Fitting a nanobody to an Smr domain-containing protein

How does a binder grip a patch of loops and helices where oily rings sit among charged side chains? The rings favor cover from water, while the charges need water or a polar partner. That is the problem posed by this Smr domain-containing protein from Bacillota. Every structure and change in binding here comes from computation, not measurement.

Target: MRLINIEHGYPKVEEAIKKLKFELSTLRRIGVREVKVIHGYGSSGTGGSIRQAAHRYLSEQQRIGRIKNFCAGESFGPFEAAGRKMLELSPGLRKDPDWGRQNDGITIVLLR

Starting nanobody: EVQLVESGGGLVQAGGSLRLSCVASGITISGSSLAWYRQPPGNERDWVATIRGSLTAYADSVKGRFTVSRDNAKNTLYLQMNSLEPEDTATYYCWDARNKIWGQGTLVTVSS

Folding the sequences together gives this model.
């Protein structure tokens, strides 16, 4: 699984999303299927604005078919329908250290 | 002081059993999603089992051999480990997702 850290250096939201767009586009072109986005949750007192913007972008990418699915870290576990759907699409995700942790600082993305 | 403390680890022969305990202090575990993770030597932490209310879930590698349970009156999470195999050798950690706290870990060594 490849990692994209968009929180590092505490960037403005626009910079974080620009990095996310660039990195996802690059990884999709080279055939990467599974990505973990590290966005944090309100670490700079922003209330998770990078996380919120990342989820908006990923929702749009899913709607237009550029990503297969994504799952918020807090739902990435055995008791949430969203987490179970991720395992149905990619069973190897169960081995990820964040499975079942409810880590709201990350999001799991499945690229098409 | 808020902490989780694991105990019950040790050296055991293959085919044997151990019961791990995770005692919480300074917090209550009722209402939490609680989990066991293990870190084999030289590897990342791997999910083992989760309990939330009456719901339980297990990694495929431990299903039928391990049982997660809790005693809210004793503020304690348990992991009963039966039919132990050398591949079960790891440091076992408990995790409280509500309070976002790890225990210190307890070492389990399974000898052939």
């Amino acid at each position: 699984m490849r990692l994209i850290n968009i929180e590092h250096g505490y960037p403005k939201v626009e910079e974080a999303i620009k990095k996310l767009k660039f990195e996802l586009s690059t990884l999709r072109r080279i055939g990467v299927r599974e990505v973990k986005v590290i966005h944090g949750y309100g670490s700079s007192g922003t209330g998770g604005s990078i996380r919120q913007a990342a989820h908006r972008y990923l929702s749009e990418q899913q709607r237009i078919g550029r990503i297969k699915n994504f799952c918020a870290g807090e739902s990435f576990g055995p008791f949430e329908a969203a987490g179970r759907k991720m395992l149905e699409l990619s069973p190897g995700l169960r081995k990820d250290p964040d499975w079942g942790r409810q880590n709201d600082g990350i999001t799991i993305v499945l690229l098409r | 002081e808020v902490q989780l403390v694991e105990s019950g680890g040790g050296l055991v022969q293959a085919g044997g059993s151990l019961r791990l305990s995770c005692v919480a202090s300074g917090i209550t575990i009722s209402g939490s999603s609680l989990a066991w993770y293990r870190q084999p030597p030289g590897n990342e932490r791997d999910w083992v089992a989760t309990i939330r209310g009456s719901l339980t879930a297990y990694a495929d590698s431990v299903k039928g051999r391990f049982t997660v349970s809790r005693d809210n009156a004793k503020n304690t999470l348990y992991l009963q480990m039966n039919s132990l195999e050398p591949e079960d050798t790891a440091t076992y950690y408990c995790w409280d997702a509500r309070n976002k706290i790890w225990g210190q870990g307890t070492l389990v060594t399974v000898s052939s």

Numbering runs sequentially along each chain, with no antibody scheme. At the start, the binder's CDR2 loop gathers around target Pro78 and Phe79, and CDR3 meets target Arg101, Gln102 and Asp104. The framework lies along the target from Arg94 to Arg101. Each round mutates the parent, meaning the best binder so far.

Take p.Ile51Trp with p.Ala57Trp: does binding drop? Yes, the predicted drop is steep. In the parent's CDR2, Ile51 grazes target Phe79, while Ala57 rests against target Pro78 and Phe79. The variant has no reliable docked structure. Two bulky indole rings may be more than this loop can accommodate, though either could be responsible.

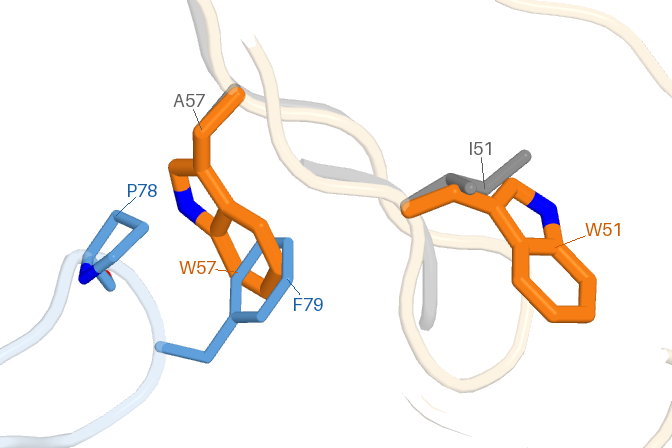
Mutations p.Ala57Trp and p.Ile51Trp, overlaid on the parent's pose by target Pro78 and Phe79, with old side chains gray, new ones orange and target residues blue. Each close-up shows one of several predicted models, with close polar atoms joined by dashes; the text follows the consensus of the predictions, so the two can differ.

Would p.Arg52Asp with p.Leu55Ala improve on the parent? No, it is a major predicted setback. Both original CDR2 residues lean on target Phe79, and Arg52 forms a salt bridge with target Glu80. The variant finds no convincing placement, plausibly because aspartate puts an acid near an acid while alanine covers less of the ring.

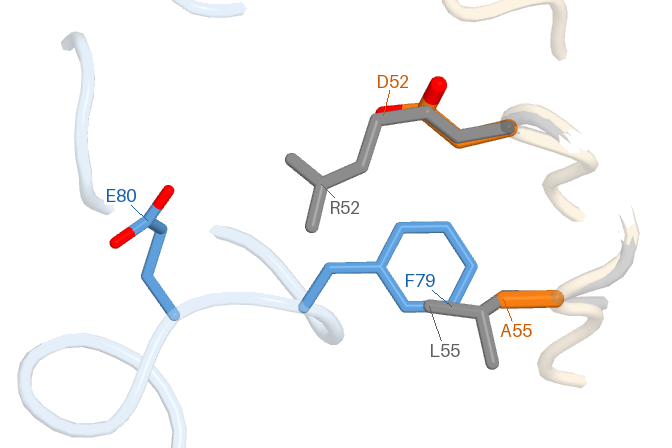
Mutations p.Arg52Asp and p.Leu55Ala near target Phe79 and Glu80.

Is p.Ser33Thr with p.Leu55Arg expected to keep, gain or lose binding? It is likely to gain, and becomes the parent. In CDR1, threonine's extra methyl turns a glancing touch on target Gln102 into real packing. Binder Arg55 still lies against target Phe79, as its long hydrocarbon stem allows, but brings positive charge close to target Arg84. The pair succeeds despite that, and the credit cannot be divided.

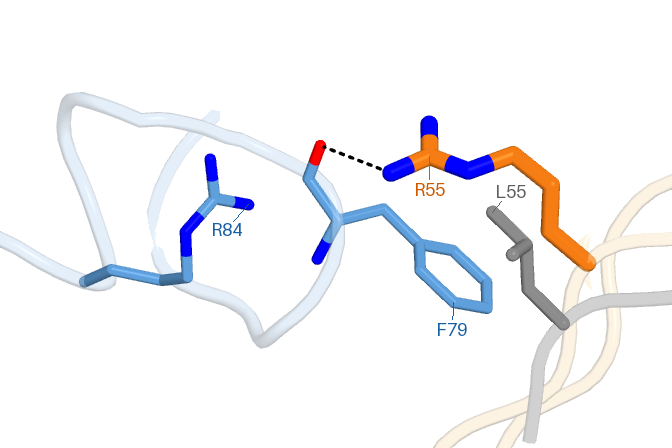
Mutation p.Leu55Arg beside target Phe79 and Arg84.

Does p.Thr33Ile with p.Ala59Pro weaken or strengthen the association? It weakens it greatly in the model. The parent's Thr33 meets target Gln102, and its CDR2 Ala59 just reaches target Arg94. Isoleucine removes a hydroxyl beside a polar partner and proline constrains the backbone, so either might explain why the complex no longer models reliably.

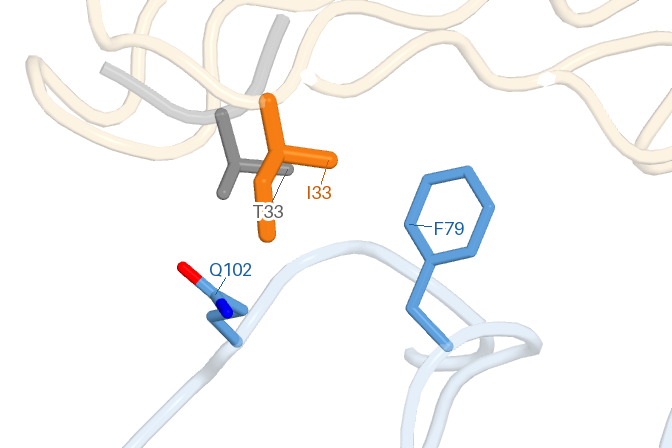
Mutation p.Thr33Ile with target Phe79 and Gln102.

Does p.Thr56Met with p.Ala57Ile bind more tightly or more loosely? Far more loosely, by prediction. Binder Thr56 only skims target Phe79, whereas Ala57 sits against both that ring and target Pro78. Larger oily side chains might seem suited to such a surface, but no trustworthy pose emerges, perhaps for lack of room.

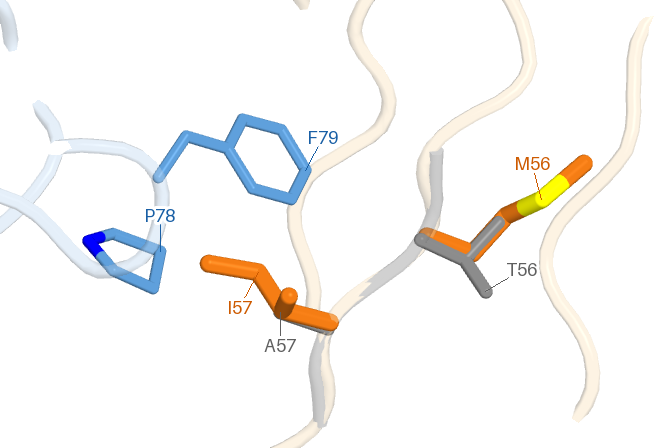
Mutations p.Ala57Ile and p.Thr56Met, overlaid on the parent's pose by target Pro78 and Phe79.

Consider p.Arg55Leu with p.Thr56Ser: does binding drop? Yes, computed binding falls. The binder's restored leucine still covers target Phe79 and ends the close approach of like charges at target Arg84, while Ser56 skims the ring as threonine did. The contacts do not explain the loss. Arginine may be useful here, but the second mutation clouds that reading.

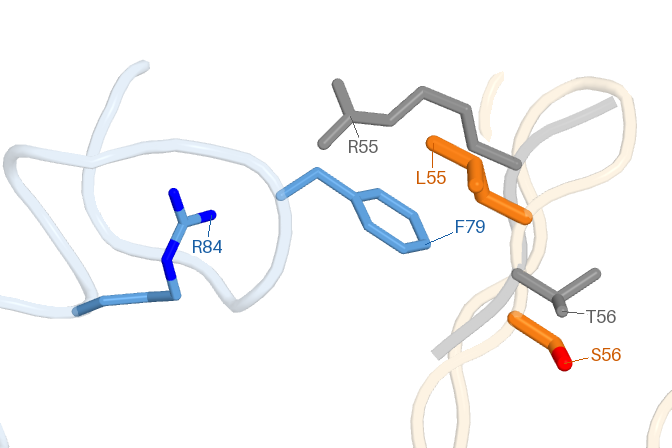
Mutations p.Arg55Leu and p.Thr56Ser near target Phe79 and Arg84.

Would p.Thr33Glu with p.Ala97Gly be an improvement? No, the model shows a severe setback. The parent's Thr33 and CDR3 Ala97 both nestle against target Gln102. Glutamate adds length and charge, while glycine removes a methyl and loosens the backbone. Disturbing both contacts together may be why the binding position becomes uncertain.

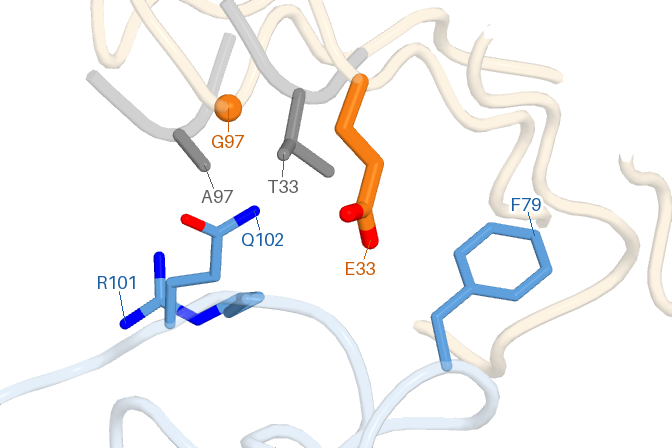
Mutations p.Thr33Glu and p.Ala97Gly with target Phe79, Arg101 and Gln102.

Should p.Ile51Met with p.Ala97Gln keep, gain or lose binding? It is expected to lose a great deal. Methionine replaces a branched binder residue at the edge of target Phe79, and glutamine replaces the small methyl facing target Gln102. Two glutamines could in principle hydrogen bond, but there is no dependable structure to suggest they do.

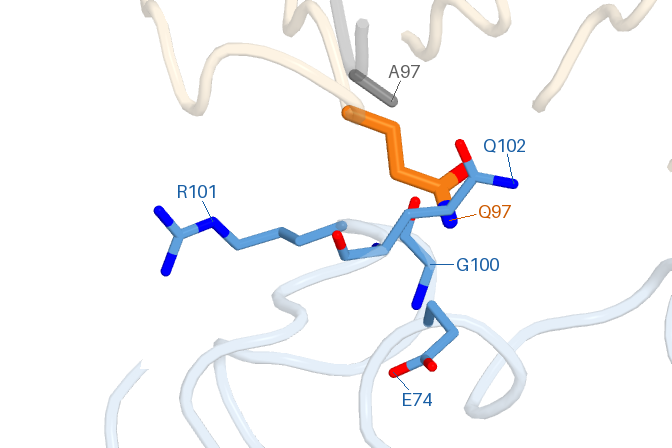
Mutation p.Ala97Gln, overlaid on the parent's pose by target Glu74, Gly100, Arg101 and Gln102.

Does p.Thr33Ser with p.Ala57Leu weaken or strengthen the association? Predicted binding weakens sharply, and no clear pose survives. Serine gives up the binder's added methyl beside target Gln102, but the starting design docked with serine there. Suspicion therefore falls mainly on leucine, which may crowd target Pro78 and Phe79.

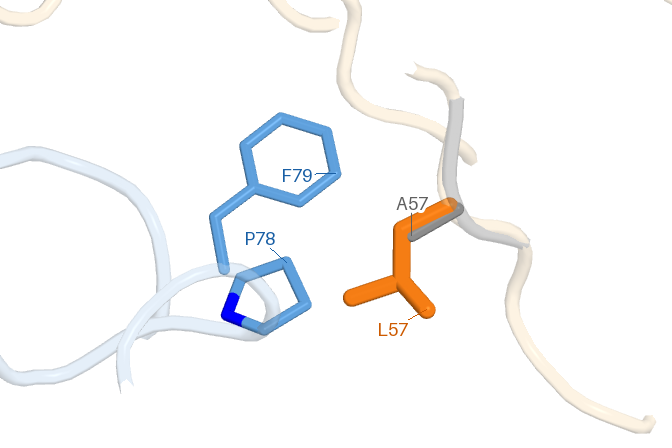
Mutation p.Ala57Leu, overlaid on the parent's pose by target Pro78 and Phe79.

Is the hold tighter or looser with p.Thr50Tyr and p.Trp95Ser? Much looser, in the model, with no settled pose. The parent's CDR2 Thr50 touches target Phe79, and its CDR3 Trp95 both lies against target Arg101 and hydrogen bonds to that residue's backbone. Serine cannot reproduce tryptophan's broad face, and tyrosine may be too bulky for its spot.

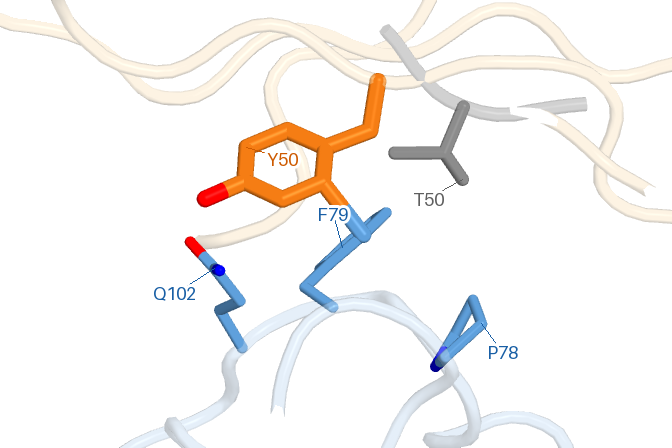
Mutation p.Thr50Tyr with target Pro78, Phe79 and Gln102.

Take p.Arg52Ser with p.Ala97Tyr: does binding drop? Yes, the computed loss is large. Serine removes the binder's charged partner for target Glu80, and tyrosine puts a ring where a methyl met target Gln102. The variant cannot be placed with confidence, so lost charge pairing and crowding both remain possible causes.

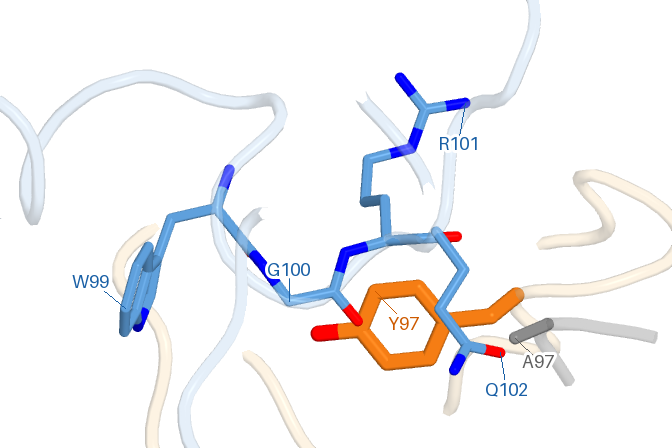
Mutation p.Ala97Tyr, overlaid on the parent's pose by target Trp99, Gly100, Arg101 and Gln102.

Would p.Thr28Ser with p.Ala59Glu improve on the parent? Yes, it is a predicted improvement, and both mutations carry forward. Binder position 28 in CDR1 has no lasting target contact either way, and Glu59 only brushes target Arg94, as alanine did. Attraction between that acid and arginine could help, but no salt bridge appears, so the contacts leave the gain unexplained.

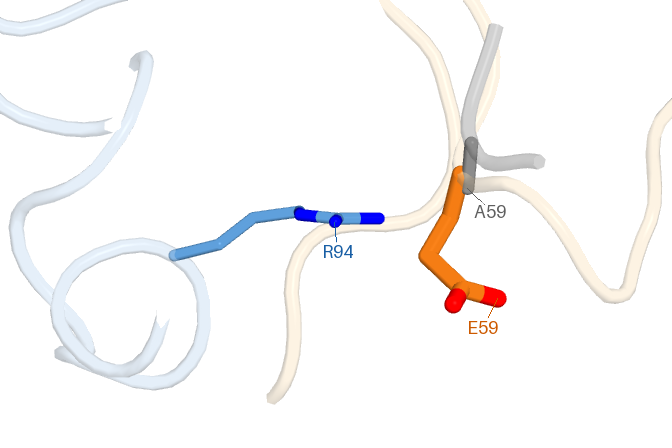
Mutation p.Ala59Glu near target Arg94.

Will p.Ala57Asn keep, gain or lose binding? It is likely to lose heavily. Swapping the binder's methyl against target Pro78 and Phe79 for a larger, polar amide is enough by itself to leave the pose unresolved. Alongside the tryptophan, isoleucine and leucine variants, this suggests a space with little room beyond alanine.

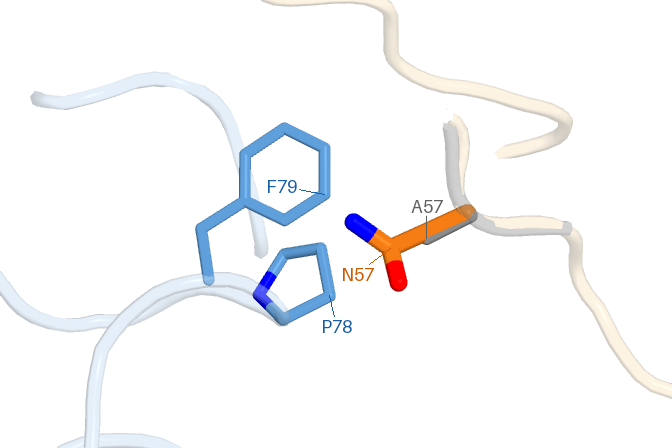
Mutation p.Ala57Asn, overlaid on the parent's pose by target Pro78 and Phe79.

Does p.Ile51Val weaken or strengthen the association? It weakens it, according to the model. Valine grazes target Phe79 just as isoleucine did, and binder Thr33 even gains a hydrogen bond to target Gln102. Those contacts do not account for the decline; isoleucine may help support CDR2 from within.

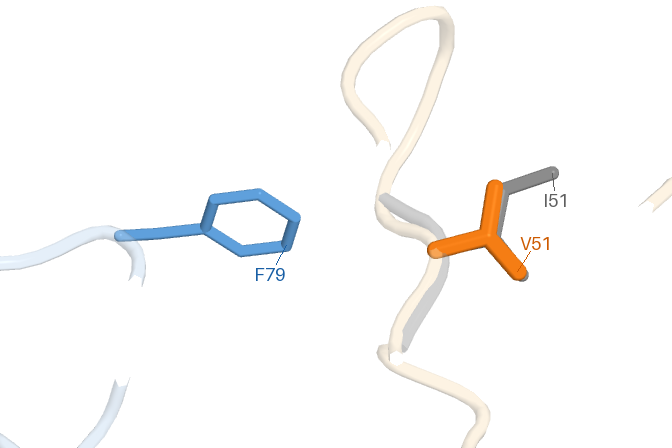
Mutation p.Ile51Val beside target Phe79.

Does p.Glu59Ala with p.Lys100Arg bind more tightly or more loosely? More loosely, by prediction. In CDR3, arginine keeps lysine's salt bridge to target Asp104 and adds packing and a hydrogen bond with target Tyr41. Binder Ala59 still brushes target Arg94. Losing the acid may outweigh the new contacts, or arginine may carry a cost of its own.

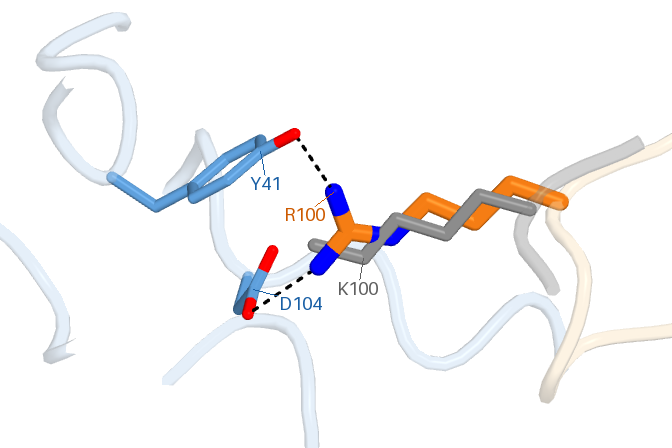
Mutation p.Lys100Arg with target Tyr41 and Asp104.

Consider p.Arg55Ser with p.Glu59Ala: does binding drop? Yes, it is predicted to fall. Binder Ser55 stays against target Phe79 without a charge near target Arg84, and Ala59 loses steady contact with the target. Both variants that remove Glu59 fare worse, hinting that it matters, though each carries another mutation.

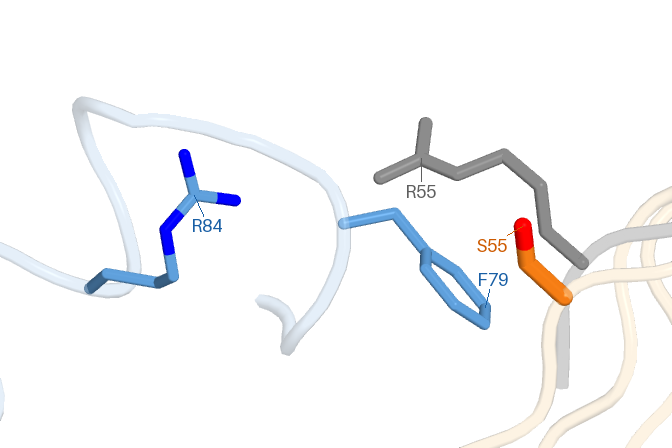
Mutation p.Arg55Ser near target Phe79 and Arg84.

Would p.Arg52Ser with p.Arg55Lys be an improvement? No, it is a modelled setback. Both new binder residues still touch target Phe79, but the salt bridge to target Glu80 disappears, a plausible cost that easing the approach to target Arg84 does not repay. Since this serine variant docks, Tyr97 looks the likelier cause of the earlier collapse with Ser52.

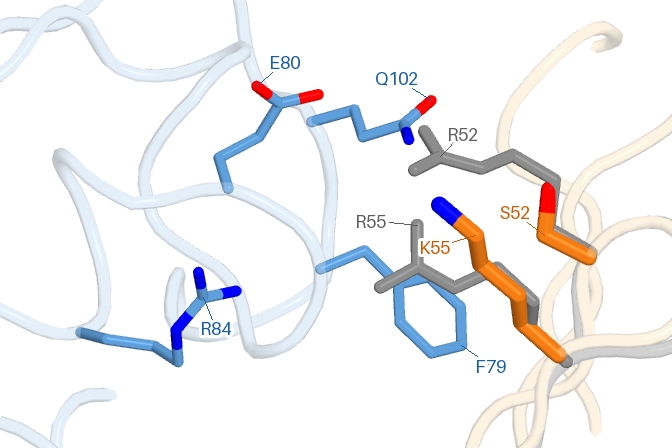
Mutations p.Arg52Ser and p.Arg55Lys with target Phe79, Glu80, Arg84 and Gln102.

Is p.Thr50Ile expected to keep, gain or lose binding? It is likely to keep about the same, so the parent stays. Isoleucine reaches beyond target Phe79 to target Pro78 and Gly100, but binder Ala57 loses its contact with the phenylalanine. The gain and the loss may cancel.

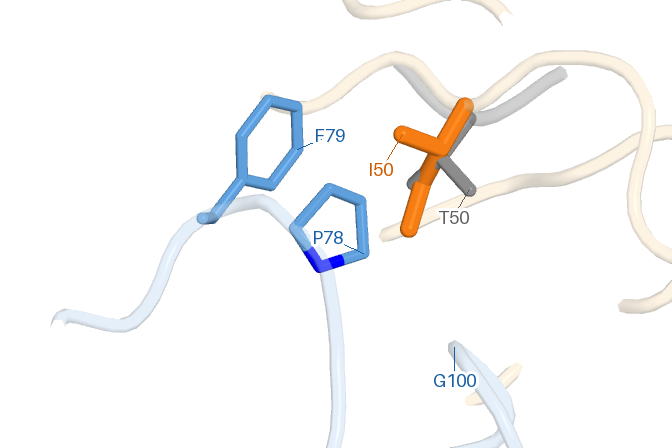
Mutation p.Thr50Ile with target Pro78, Phe79 and Gly100.

Does p.Thr50Ser weaken or strengthen the association? It strengthens it greatly in the prediction, and is kept. Serine retains the contact with target Phe79, and binder Thr33 now packs against that ring too. Removing a methyl may let the ring settle between CDR1 and CDR2, a fit that isoleucine's extra reach did not provide.

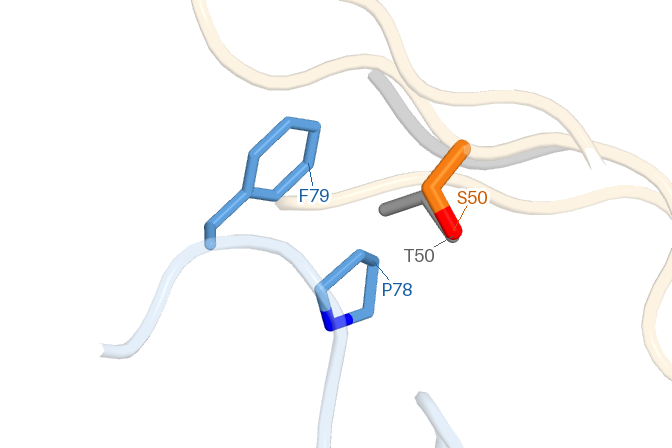
Mutation p.Thr50Ser beside target Pro78 and Phe79.

This variant is the best overall, combining p.Thr28Ser, p.Ser33Thr, p.Thr50Ser, p.Leu55Arg and p.Ala59Glu. Its interface is confidently modelled, and its predicted binding is far better than the starting nanobody's.

Final nanobody: EVQLVESGGGLVQAGGSLRLSCVASGISISGSTLAWYRQPPGNERDWVASIRGSRTAYEDSVKGRFTVSRDNAKNTLYLQMNSLEPEDTATYYCWDARNKIWGQGTLVTVSS

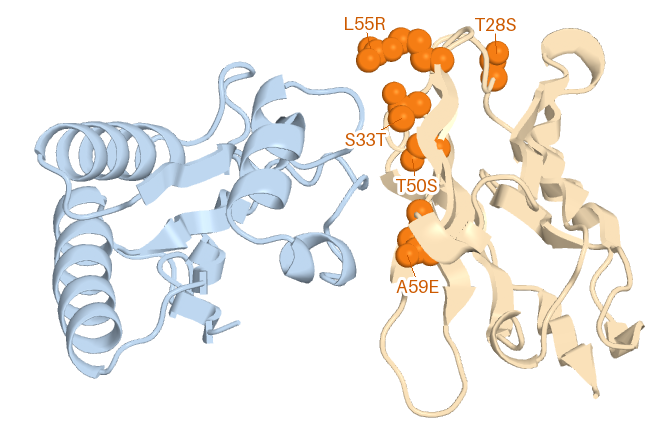
The final complex, with the target pale blue, the binder pale orange and side chains that differ from the start as orange spheres.

So what does this target want? The predictions favor a close fit around its Phe79, with small binder residues Thr33, Ser50 and Ala57 alongside the long side chains of Arg52 and Arg55. Binder Arg52 also pairs with target Glu80, while Thr33 hydrogen bonds to target Gln102 and Ala97 rests against it. Ile51 is preferred to valine, and Glu59 seems worth keeping, though its effect was never isolated.

The rest of the modelled grip comes from aromatic faces and matched charges. Binder Tyr37, Trp95 and Trp102 lie against target Arg101, with the first two hydrogen bonding to the target's backbone, and binder Trp47 covers target Pro78, Arg94 and Trp99. Binder Asp46, Asp60 and Lys100 pair with target Lys95, Arg94 and Asp104, respectively. The framework contacts persist but were never tested by mutation.

The predictions argue against enlarging binder Ala57 and, less directly, against bulk at binder position 97 or giving up Arg52 or Trp95. They also discourage choosing a side chain merely because it touches more of the target: the largest computed gain comes from removing a methyl group.